# Fitting an antibody Fv to a helix and strand on a HicB-like antitoxin

This site poses two chemical problems. One part is a helical face rich in alanine, valine and leucine, with few polar groups to anchor a binder. Beside it runs a strand whose backbone offers hydrogen bonds, which demand precise geometry. The target is a bacterial HicB-like antitoxin domain-containing protein, and the binder is an antibody Fv. All structures and binding effects here are computed, and none has been measured.

Target sequence: MRYTVVFSRCRDRGYQAYFPAFPEITVWYPTERQCRTAAPAALAVHLEGLRALGEPVPDDVEVVQSHVSVPV

Starting Fv: VH: QVHLVQSGAEVKEPGSSVTVSCKASGGTFSRATYSWVRQAPGQGLEWMGGIIPRYGYATSAQRFQGRVTFTADESTTTVYMDLSSLRSDDTAVYYCARPDPSLRGGFYSEFIQYLASWGQGTLVTVSS VL: EIVMTQSPATLSLSSGERATLSCRASRSVLIVLAWYQQKPGQAPRLLIYDASLRFTGFSARFAGSGSGTEFTLTISSLQSEDSAIYYCQQALNPLLLTFGQGTKVEIK

A model of the two together, with the target as the first chain:
Amino acid sequence: MRYTVVFSRCRDRGYQAYFPAFPEITVWYPTERQCRTAAPAALAVHLEGLRALGEPVPDDVEVVQSHVSVPV
Amino acid sequence: QVHLVQSGAEVKEPGSSVTVSCKASGGTFSRATYSWVRQAPGQGLEWMGGIIPRYGYATSAQRFQGRVTFTADESTTTVYMDLSSLRSDDTAVYYCARPDPSLRGGFYSEFIQYLASWGQGTLVTVSS
Amino acid sequence: EIVMTQSPATLSLSSGERATLSCRASRSVLIVLAWYQQKPGQAPRLLIYDASLRFTGFSARFAGSGSGTEFTLTISSLQSEDSAIYYCQQALNPLLLTFGQGTKVEIK
Repeated sequence: MRYTVVFSRCRDRGYQAYFPAFPEITVWYPTERQCRTAAPAALAVHLEGLRALGEPVPDDVEVVQSHVSVPV
Repeated sequence: QVHLVQSGAEVKEPGSSVTVSCKASGGTFSRATYSWVRQAPGQGLEWMGGIIPRYGYATSAQRFQGRVTFTADESTTTVYMDLSSLRSDDTAVYYCARPDPSLRGGFYSEFIQYLASWGQGTLVTVSS
Repeated sequence: EIVMTQSPATLSLSSGERATLSCRASRSVLIVLAWYQQKPGQAPRLLIYDASLRFTGFSARFAGSGSGTEFTLTISSLQSEDSAIYYCQQALNPLLLTFGQGTKVEIK
């Protein structure tokens, strides 16, 4: 089973991971390597919890990246 | 901060039952998972099971199935452990514990069970 | 059930020495591992979570490491107040937690 994850660099010299299908999960670590290691652990714990409760597991939400410009 | 206050020590006869209460304050009650962990004299920590009050969902470790029941009362923010058919090897300190969603750094899921808050413990003595 | 096994059972060291405590899981728990410190007559205290993150109230002398099935807690310069029993605990299965049997750390 596979879900989209987005890694982003934070303003305060850290990294976060975001799962579009699971906005309630947060992942935050000082380095990208730690964040990439923790992301599957966060998802695994969450899926185990949903399964135990008999709650539905959402479908993946895909991401399309783009840029927009604003006048300043 | 979450504070957990447990009911007082009990002395019980073999074959009887005991109820230990755990009143929570200072956090969100209904979405937290409350675990029960016991410790016999001179022994290690043994997870017994737990409850998620919002879902009314309770689970127990296999060795306690059929003897333990976990319940919650949202109006008093209290969780309960009922252990029946007591025997001398049930003599232990019983703790309630829960995670604290305010942990800084790392990852968070509502199901993560790092037990940051613990009650003071309740000694249950089963006389022989 | 994920069985957690700690070693050694007892670790007797002099003040200022480095203590190394081991925890092994019967199957991978990824990084979903906590360590607890318990002193006599007290409830356990959360010490380490996510295998390596230190909980508030503990000195930087405490460090956790590992992933998968092998984990280590290190106390870099043992102090008298560190005399306690230390437990590891997996939380990968959030509705079937398991603890190691504990490692007692004592000062000679």

Binder residues carry H: (heavy chain) or L: (light chain), and target residues have no prefix. Numbering is sequential along each chain rather than following an antibody scheme. Each step is made on, and compared with, the best design so far, called the reference.

## H:S109P + H:F111I + L:L30G + L:I31T

These swaps leave the Fv a far weaker predicted binder, with no reliable pose. In the reference, CDR-H3 residue H:Ser109 hydrogen-bonds to His46, while H:Phe111 covers His46, Gly49, Leu50 and Leu53. In CDR-L1, L:Leu30 rests on Ala41 and L:Ile31 on Ala38. Proline removes the hydroxyl and the other swaps shrink hydrophobic side chains, so no single cause can be identified.

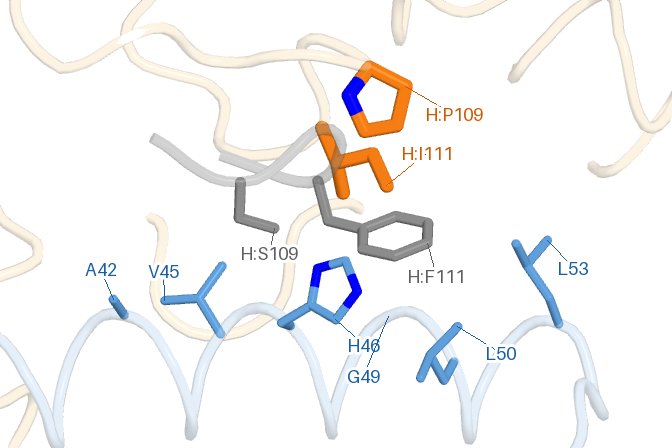
H:F111I and H:S109P laid onto the reference pose near His46, Gly49, Leu50 and Leu53, with old side chains gray, new ones orange and target residues blue. In every panel, a dashed line is a polar contact in that particular model; a bond that most other predictions lack is treated as absent in the text.

## H:E110P

Introduced into CDR-H3, H:E110P is a predicted improvement for binding. The glutamate only grazes His46, whereas proline packs against both His46 and Glu24. Removing a negative charge near Glu24 may help, as may stiffening the loop. This variant becomes the reference.

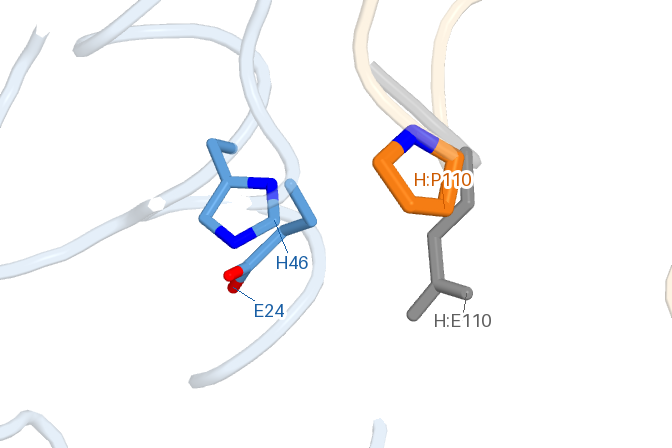
H:E110P beside Glu24 and His46.

## L:L30E

The L:L30E mutation severely compromises predicted affinity and is dropped. Glutamate still contacts Ala41, as leucine does, so the likely trouble is chemical: a methyl group offers a carboxylate nothing in exchange for the water it displaces.

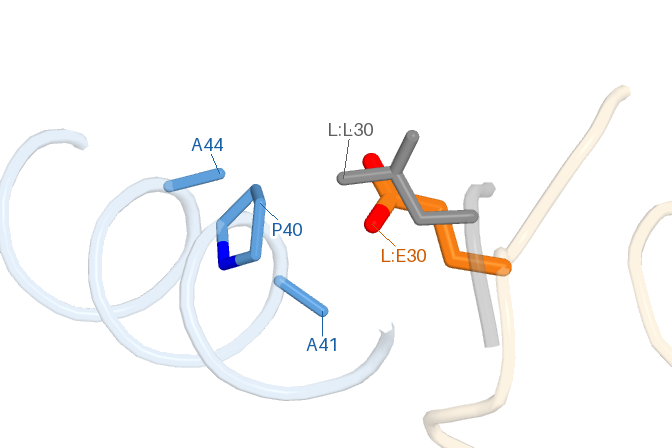
L:L30E beside Pro40, Ala41 and Ala44.

## L:L92Y

Under L:L92Y, interaction with the target is predicted to be disfavoured. This CDR-L3 leucine lightly brushes Ala44, Val45 and Glu48. Tyrosine packs on Val45, but H:Phe107 loses that residue and picks up Tyr29 and Ala38. The new contact may come at the cost of how CDR-H3 sits, and leucine stays.

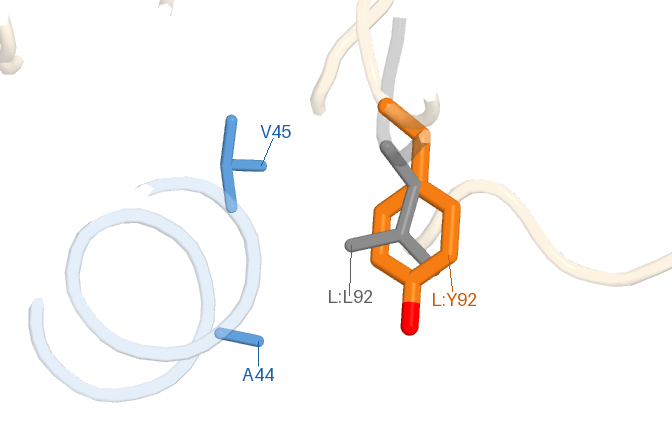
L:L92Y beside Ala44 and Val45.

## H:I52V + L:V32T + L:L53R + L:L92D

This combination gives a much weaker predicted binder that cannot be placed with confidence. In the reference, H:Ile52 in CDR-H2 just reaches the target's Leu53, L:Val32 packs on Val45, L:Leu53 in CDR-L2 packs on Tyr29, and L:Leu92 skims the helix. The light-chain swaps put a hydroxyl and two charges where hydrocarbon meets the target. That is a plausible cause, though the individual effects are unresolved.

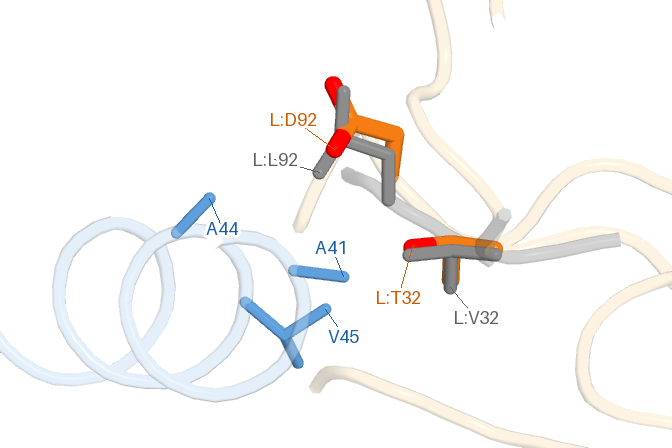
L:V32T and L:L92D laid onto the reference pose near Ala41, Ala44 and Val45.

## L:L95V

In CDR-L3, L:L95V is about neutral for predicted binding. Valine packs on Ala52 just as leucine does, suggesting that a smaller aliphatic group is enough here. With no clear gain, the reference keeps leucine.

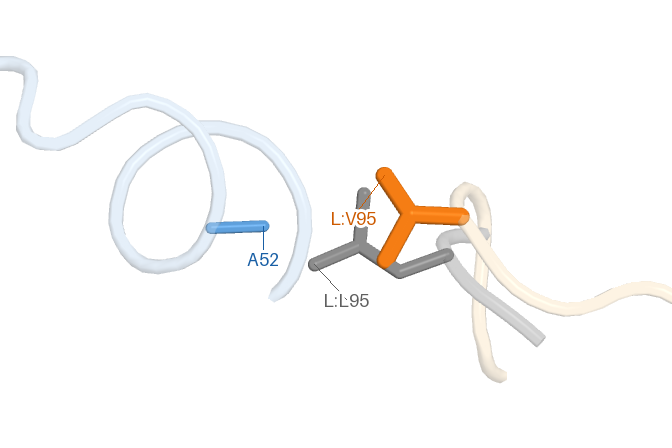
L:L95V beside Ala52.

## L:L95Y

The L:L95Y mutation lowers predicted affinity and is not kept. The ring retains Ala52 and adds Gly49, but H:Ile112 loses its contact with Val45. A side chain this large may disturb heavy-chain packing in a way that leucine and valine do not.

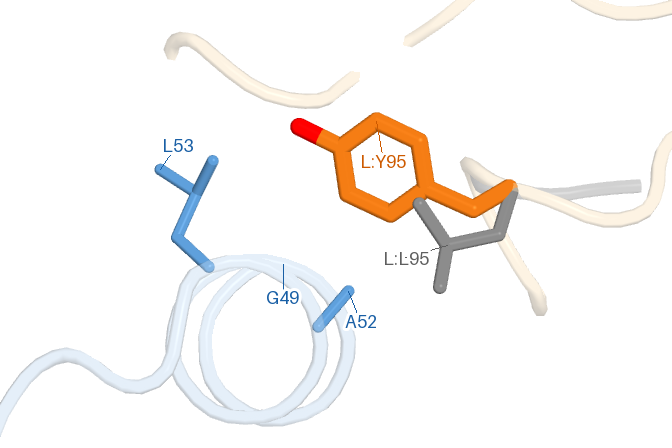
L:L95Y beside Gly49, Ala52 and Leu53.

## L:L92G

With L:L92G, the modelled interaction is strongly disfavoured, so leucine stays. Glycine remains in faint contact with Val45 and Glu48 but no longer reaches Ala44. H:Phe107 again trades Val45 for Tyr29 and Ala38. Since both tyrosine and glycine produce this shift, leucine may be the right size to support the surrounding packing, despite its light touch on the target.

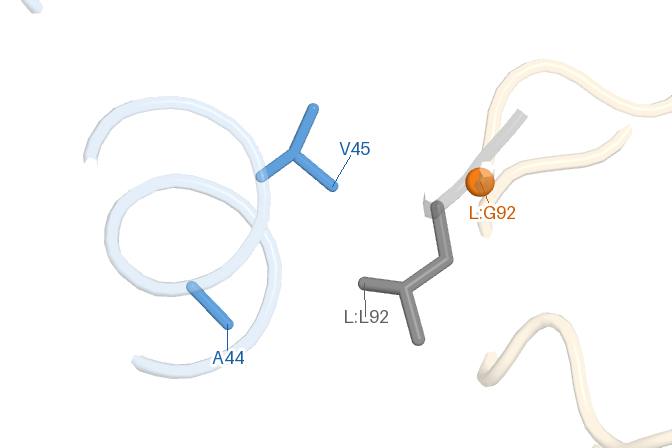
L:L92G beside Ala44 and Val45.

## L:L30F

L:L30F leaves the Fv a weaker predicted binder and is set aside. Phenylalanine adds Ala44 to the Ala41 contact, and H:Ile52 now packs on the target's Leu53. However, H:Phe107 loses Val45 and L:Leu53 loses Tyr29. Together with the glutamate result, this suggests that the position needs a modest size as well as nonpolar character.

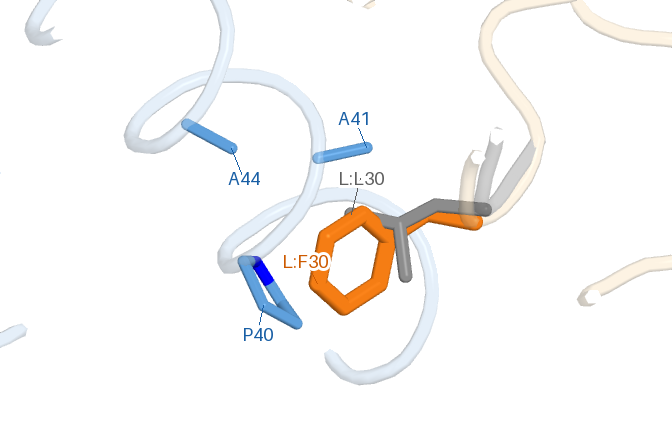
L:L30F beside Pro40, Ala41 and Ala44.

## H:S109T + H:F111Y + H:I112L + L:P94Y

Introduced together, these swaps improve predicted binding and give a new reference. H:Thr109 keeps serine's hydrogen bond to His46 and adds packing on Val45, plausibly through its extra methyl. H:Tyr111 covers the same patch as phenylalanine, and H:Leu112 holds Val45 as isoleucine did.

In CDR-L3, L:Pro94 packs only on Glu48, while L:Tyr94 also extends over Gly49, Ala52 and Leu53. The small glycine and alanine probably leave room for a flat ring. L:Leu53 loses Tyr29 in this model. No swap is tested alone, so the credit belongs to the set.

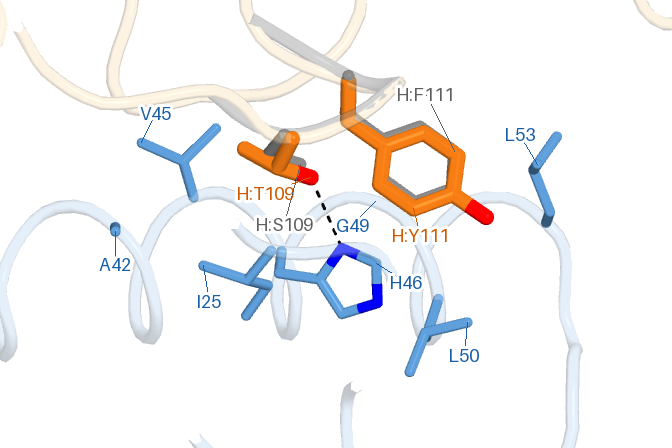
H:F111Y and H:S109T near Val45, His46, Gly49, Leu50 and Leu53.

## H:G105P

The H:G105P mutation boosts predicted affinity and is carried forward. Glycine at this CDR-H3 position hardly meets Trp28, while proline packs on Trp28, Tyr29 and Pro30. Proline rings pair well with aromatic side chains, and the restricted backbone may also prepare the loop to meet the strand.

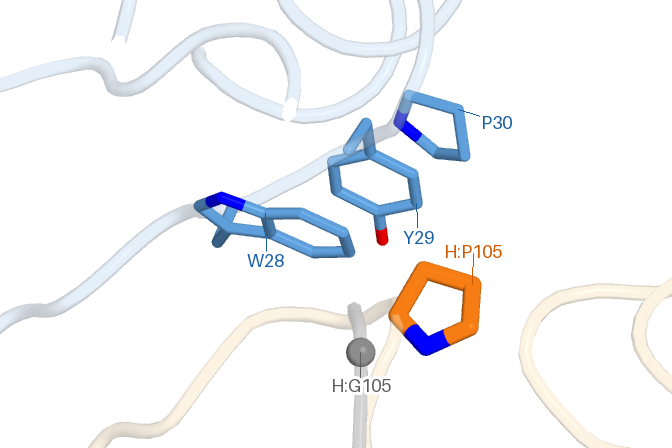
H:G105P beside Trp28, Tyr29 and Pro30.

## H:G106M

Under H:G106M, binding is predicted to be heavily disfavoured, and no dependable pose emerges. H:Gly106 makes a backbone-to-backbone hydrogen bond with Trp28. Methionine has the same backbone groups, but its side chain may not fit so close to the strand. Glycine stays.

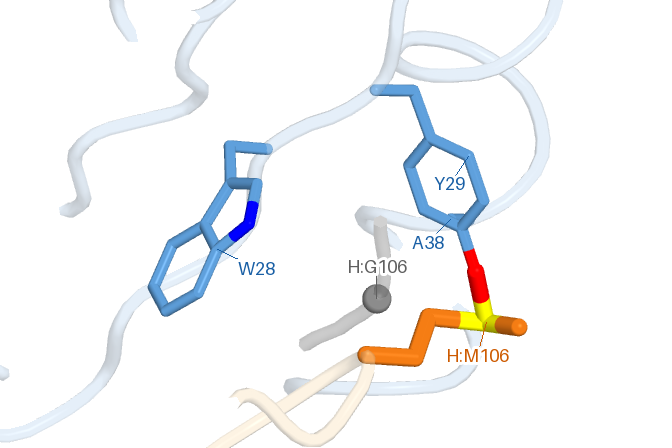
H:G106M near Trp28, Tyr29 and Ala38.

## H:P105G + H:Y108F + H:T109S + H:L112G

These swaps make a far weaker predicted binder, with an uncertain placement, and none is kept. They remove the proline that packs on Trp28, Tyr29 and Pro30, the threonine methyl near Val45, and the leucine side chain on Val45. H:Tyr108, whose backbone bonds to Thr26, loses only its hydroxyl. Earlier references bind in the model with H:Gly105 and H:Ser109, so H:L112G is a reasonable suspect, but it is not isolated.

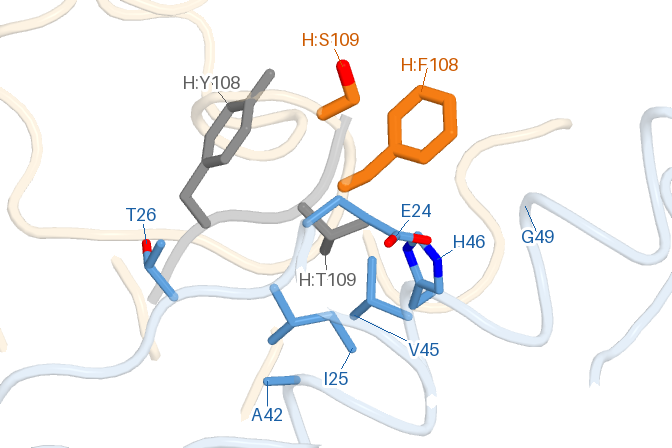
H:T109S and H:Y108F laid onto the reference pose near Glu24, Thr26, Val45 and His46.

## H:G106V

H:G106V is a major setback for predicted binding and yields no trustworthy pose. Valine branches right next to the backbone that bonds to Trp28. It could crowd the target or resist a conformation that glycine adopts easily, and it is discarded.

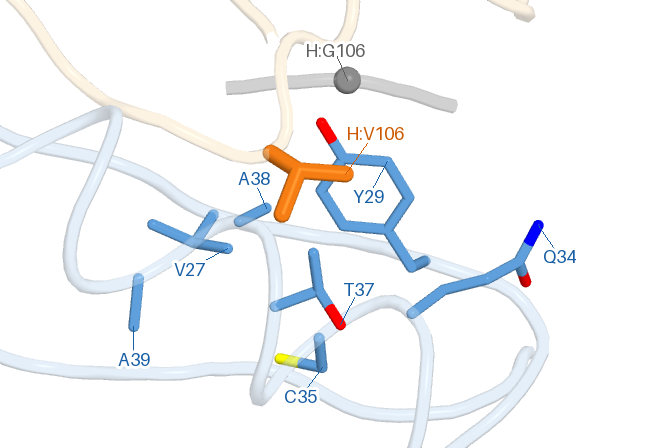
H:G106V laid onto the reference pose near Val27, Tyr29, Gln34 and Ala38.

## H:G106L

The H:G106L mutation sharply reduces predicted affinity, again without a credible pose. Leucine branches farther out than valine, and methionine is unbranched, yet all three fare badly. The Trp28 pairing therefore seems to need glycine's small size or backbone freedom, and the reference keeps it.

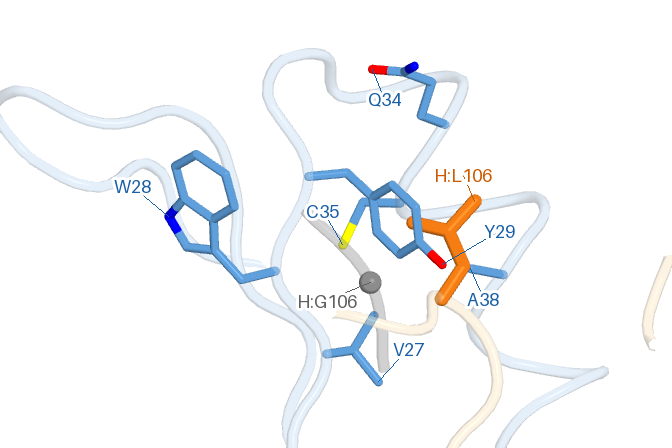
H:G106L laid onto the reference pose near Val27, Trp28, Tyr29 and Ala38.

## L:L92M

Under L:L92M, the predicted interaction is essentially unaffected. In the current reference, leucine packs on Ala44 and Val45, and methionine does the same. Unlike tyrosine or glycine, it is close to leucine in bulk, which probably explains the tolerance. Leucine is retained.

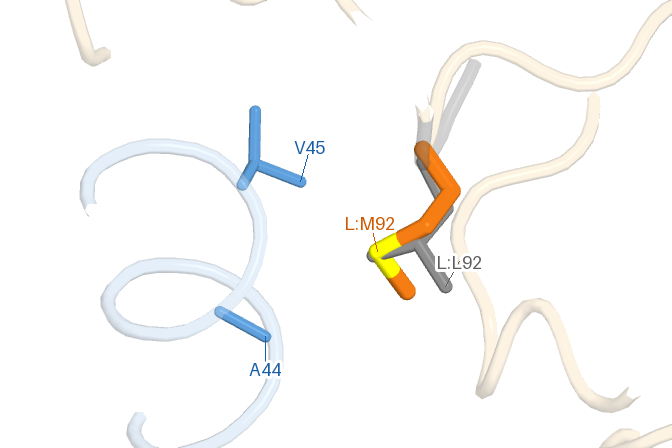
L:L92M beside Ala44 and Val45.

## What this target wants from a binder

The best design carries H:G105P + H:S109T + H:E110P + H:F111Y + H:I112L + L:P94Y. It has a confidently modelled interface and is predicted to bind far better than the starting Fv.

Its sequence: VH: QVHLVQSGAEVKEPGSSVTVSCKASGGTFSRATYSWVRQAPGQGLEWMGGIIPRYGYATSAQRFQGRVTFTADESTTTVYMDLSSLRSDDTAVYYCARPDPSLRPGFYTPYLQYLASWGQGTLVTVSS VL: EIVMTQSPATLSLSSGERATLSCRASRSVLIVLAWYQQKPGQAPRLLIYDASLRFTGFSARFAGSGSGTEFTLTISSLQSEDSAIYYCQQALNYLLLTFGQGTKVEIK

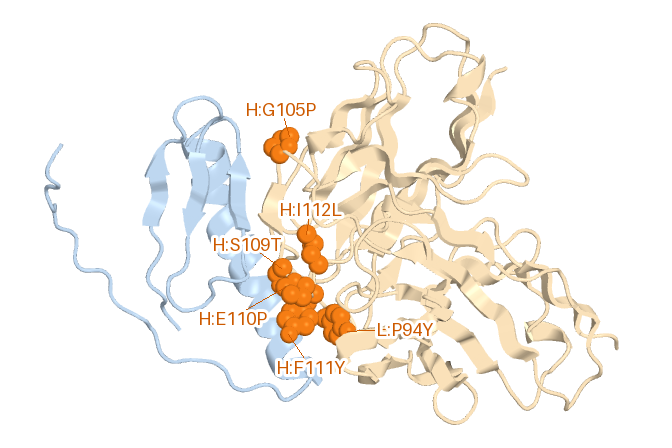
The whole final complex, with the target pale blue, the binder pale orange and side chains that differ from the start shown as orange spheres.

The predictions favor a CDR-H3 that bridges strand and helix. H:Gly106 and H:Tyr108 pair through their backbones with Trp28 and Thr26, and H:Phe107 lies against Val27, Ala41, Ala42 and Val45. Proline is favored at H:105 and H:110, although H:Pro110's packing is not evident in the final model. Along the helix, the best design uses a small hydroxyl side chain at H:109 for His46, an aromatic ring at H:111 and an aliphatic group at H:112 for Val45.

Around this core, the predictions favor medium-sized nonpolar side chains: leucine at L:30, leucine or methionine at L:92, and leucine or valine at L:95. L:Ile31, L:Val32 and L:Tyr94 cover more of the helix. At the edges, L:Asp50 hydrogen-bonds to Tyr29, L:Leu53 again packs on that residue, and H:Tyr57 hydrogen-bonds to Glu55.

The predictions argue against replacing H:Gly106, putting a negative charge at L:30, stripping the side chain from L:92, or placing aromatic rings at L:30, L:92 or L:95. Each of those rings adds a local contact, but coincides with a CDR-H3 residue losing Val45 and with weaker predicted binding.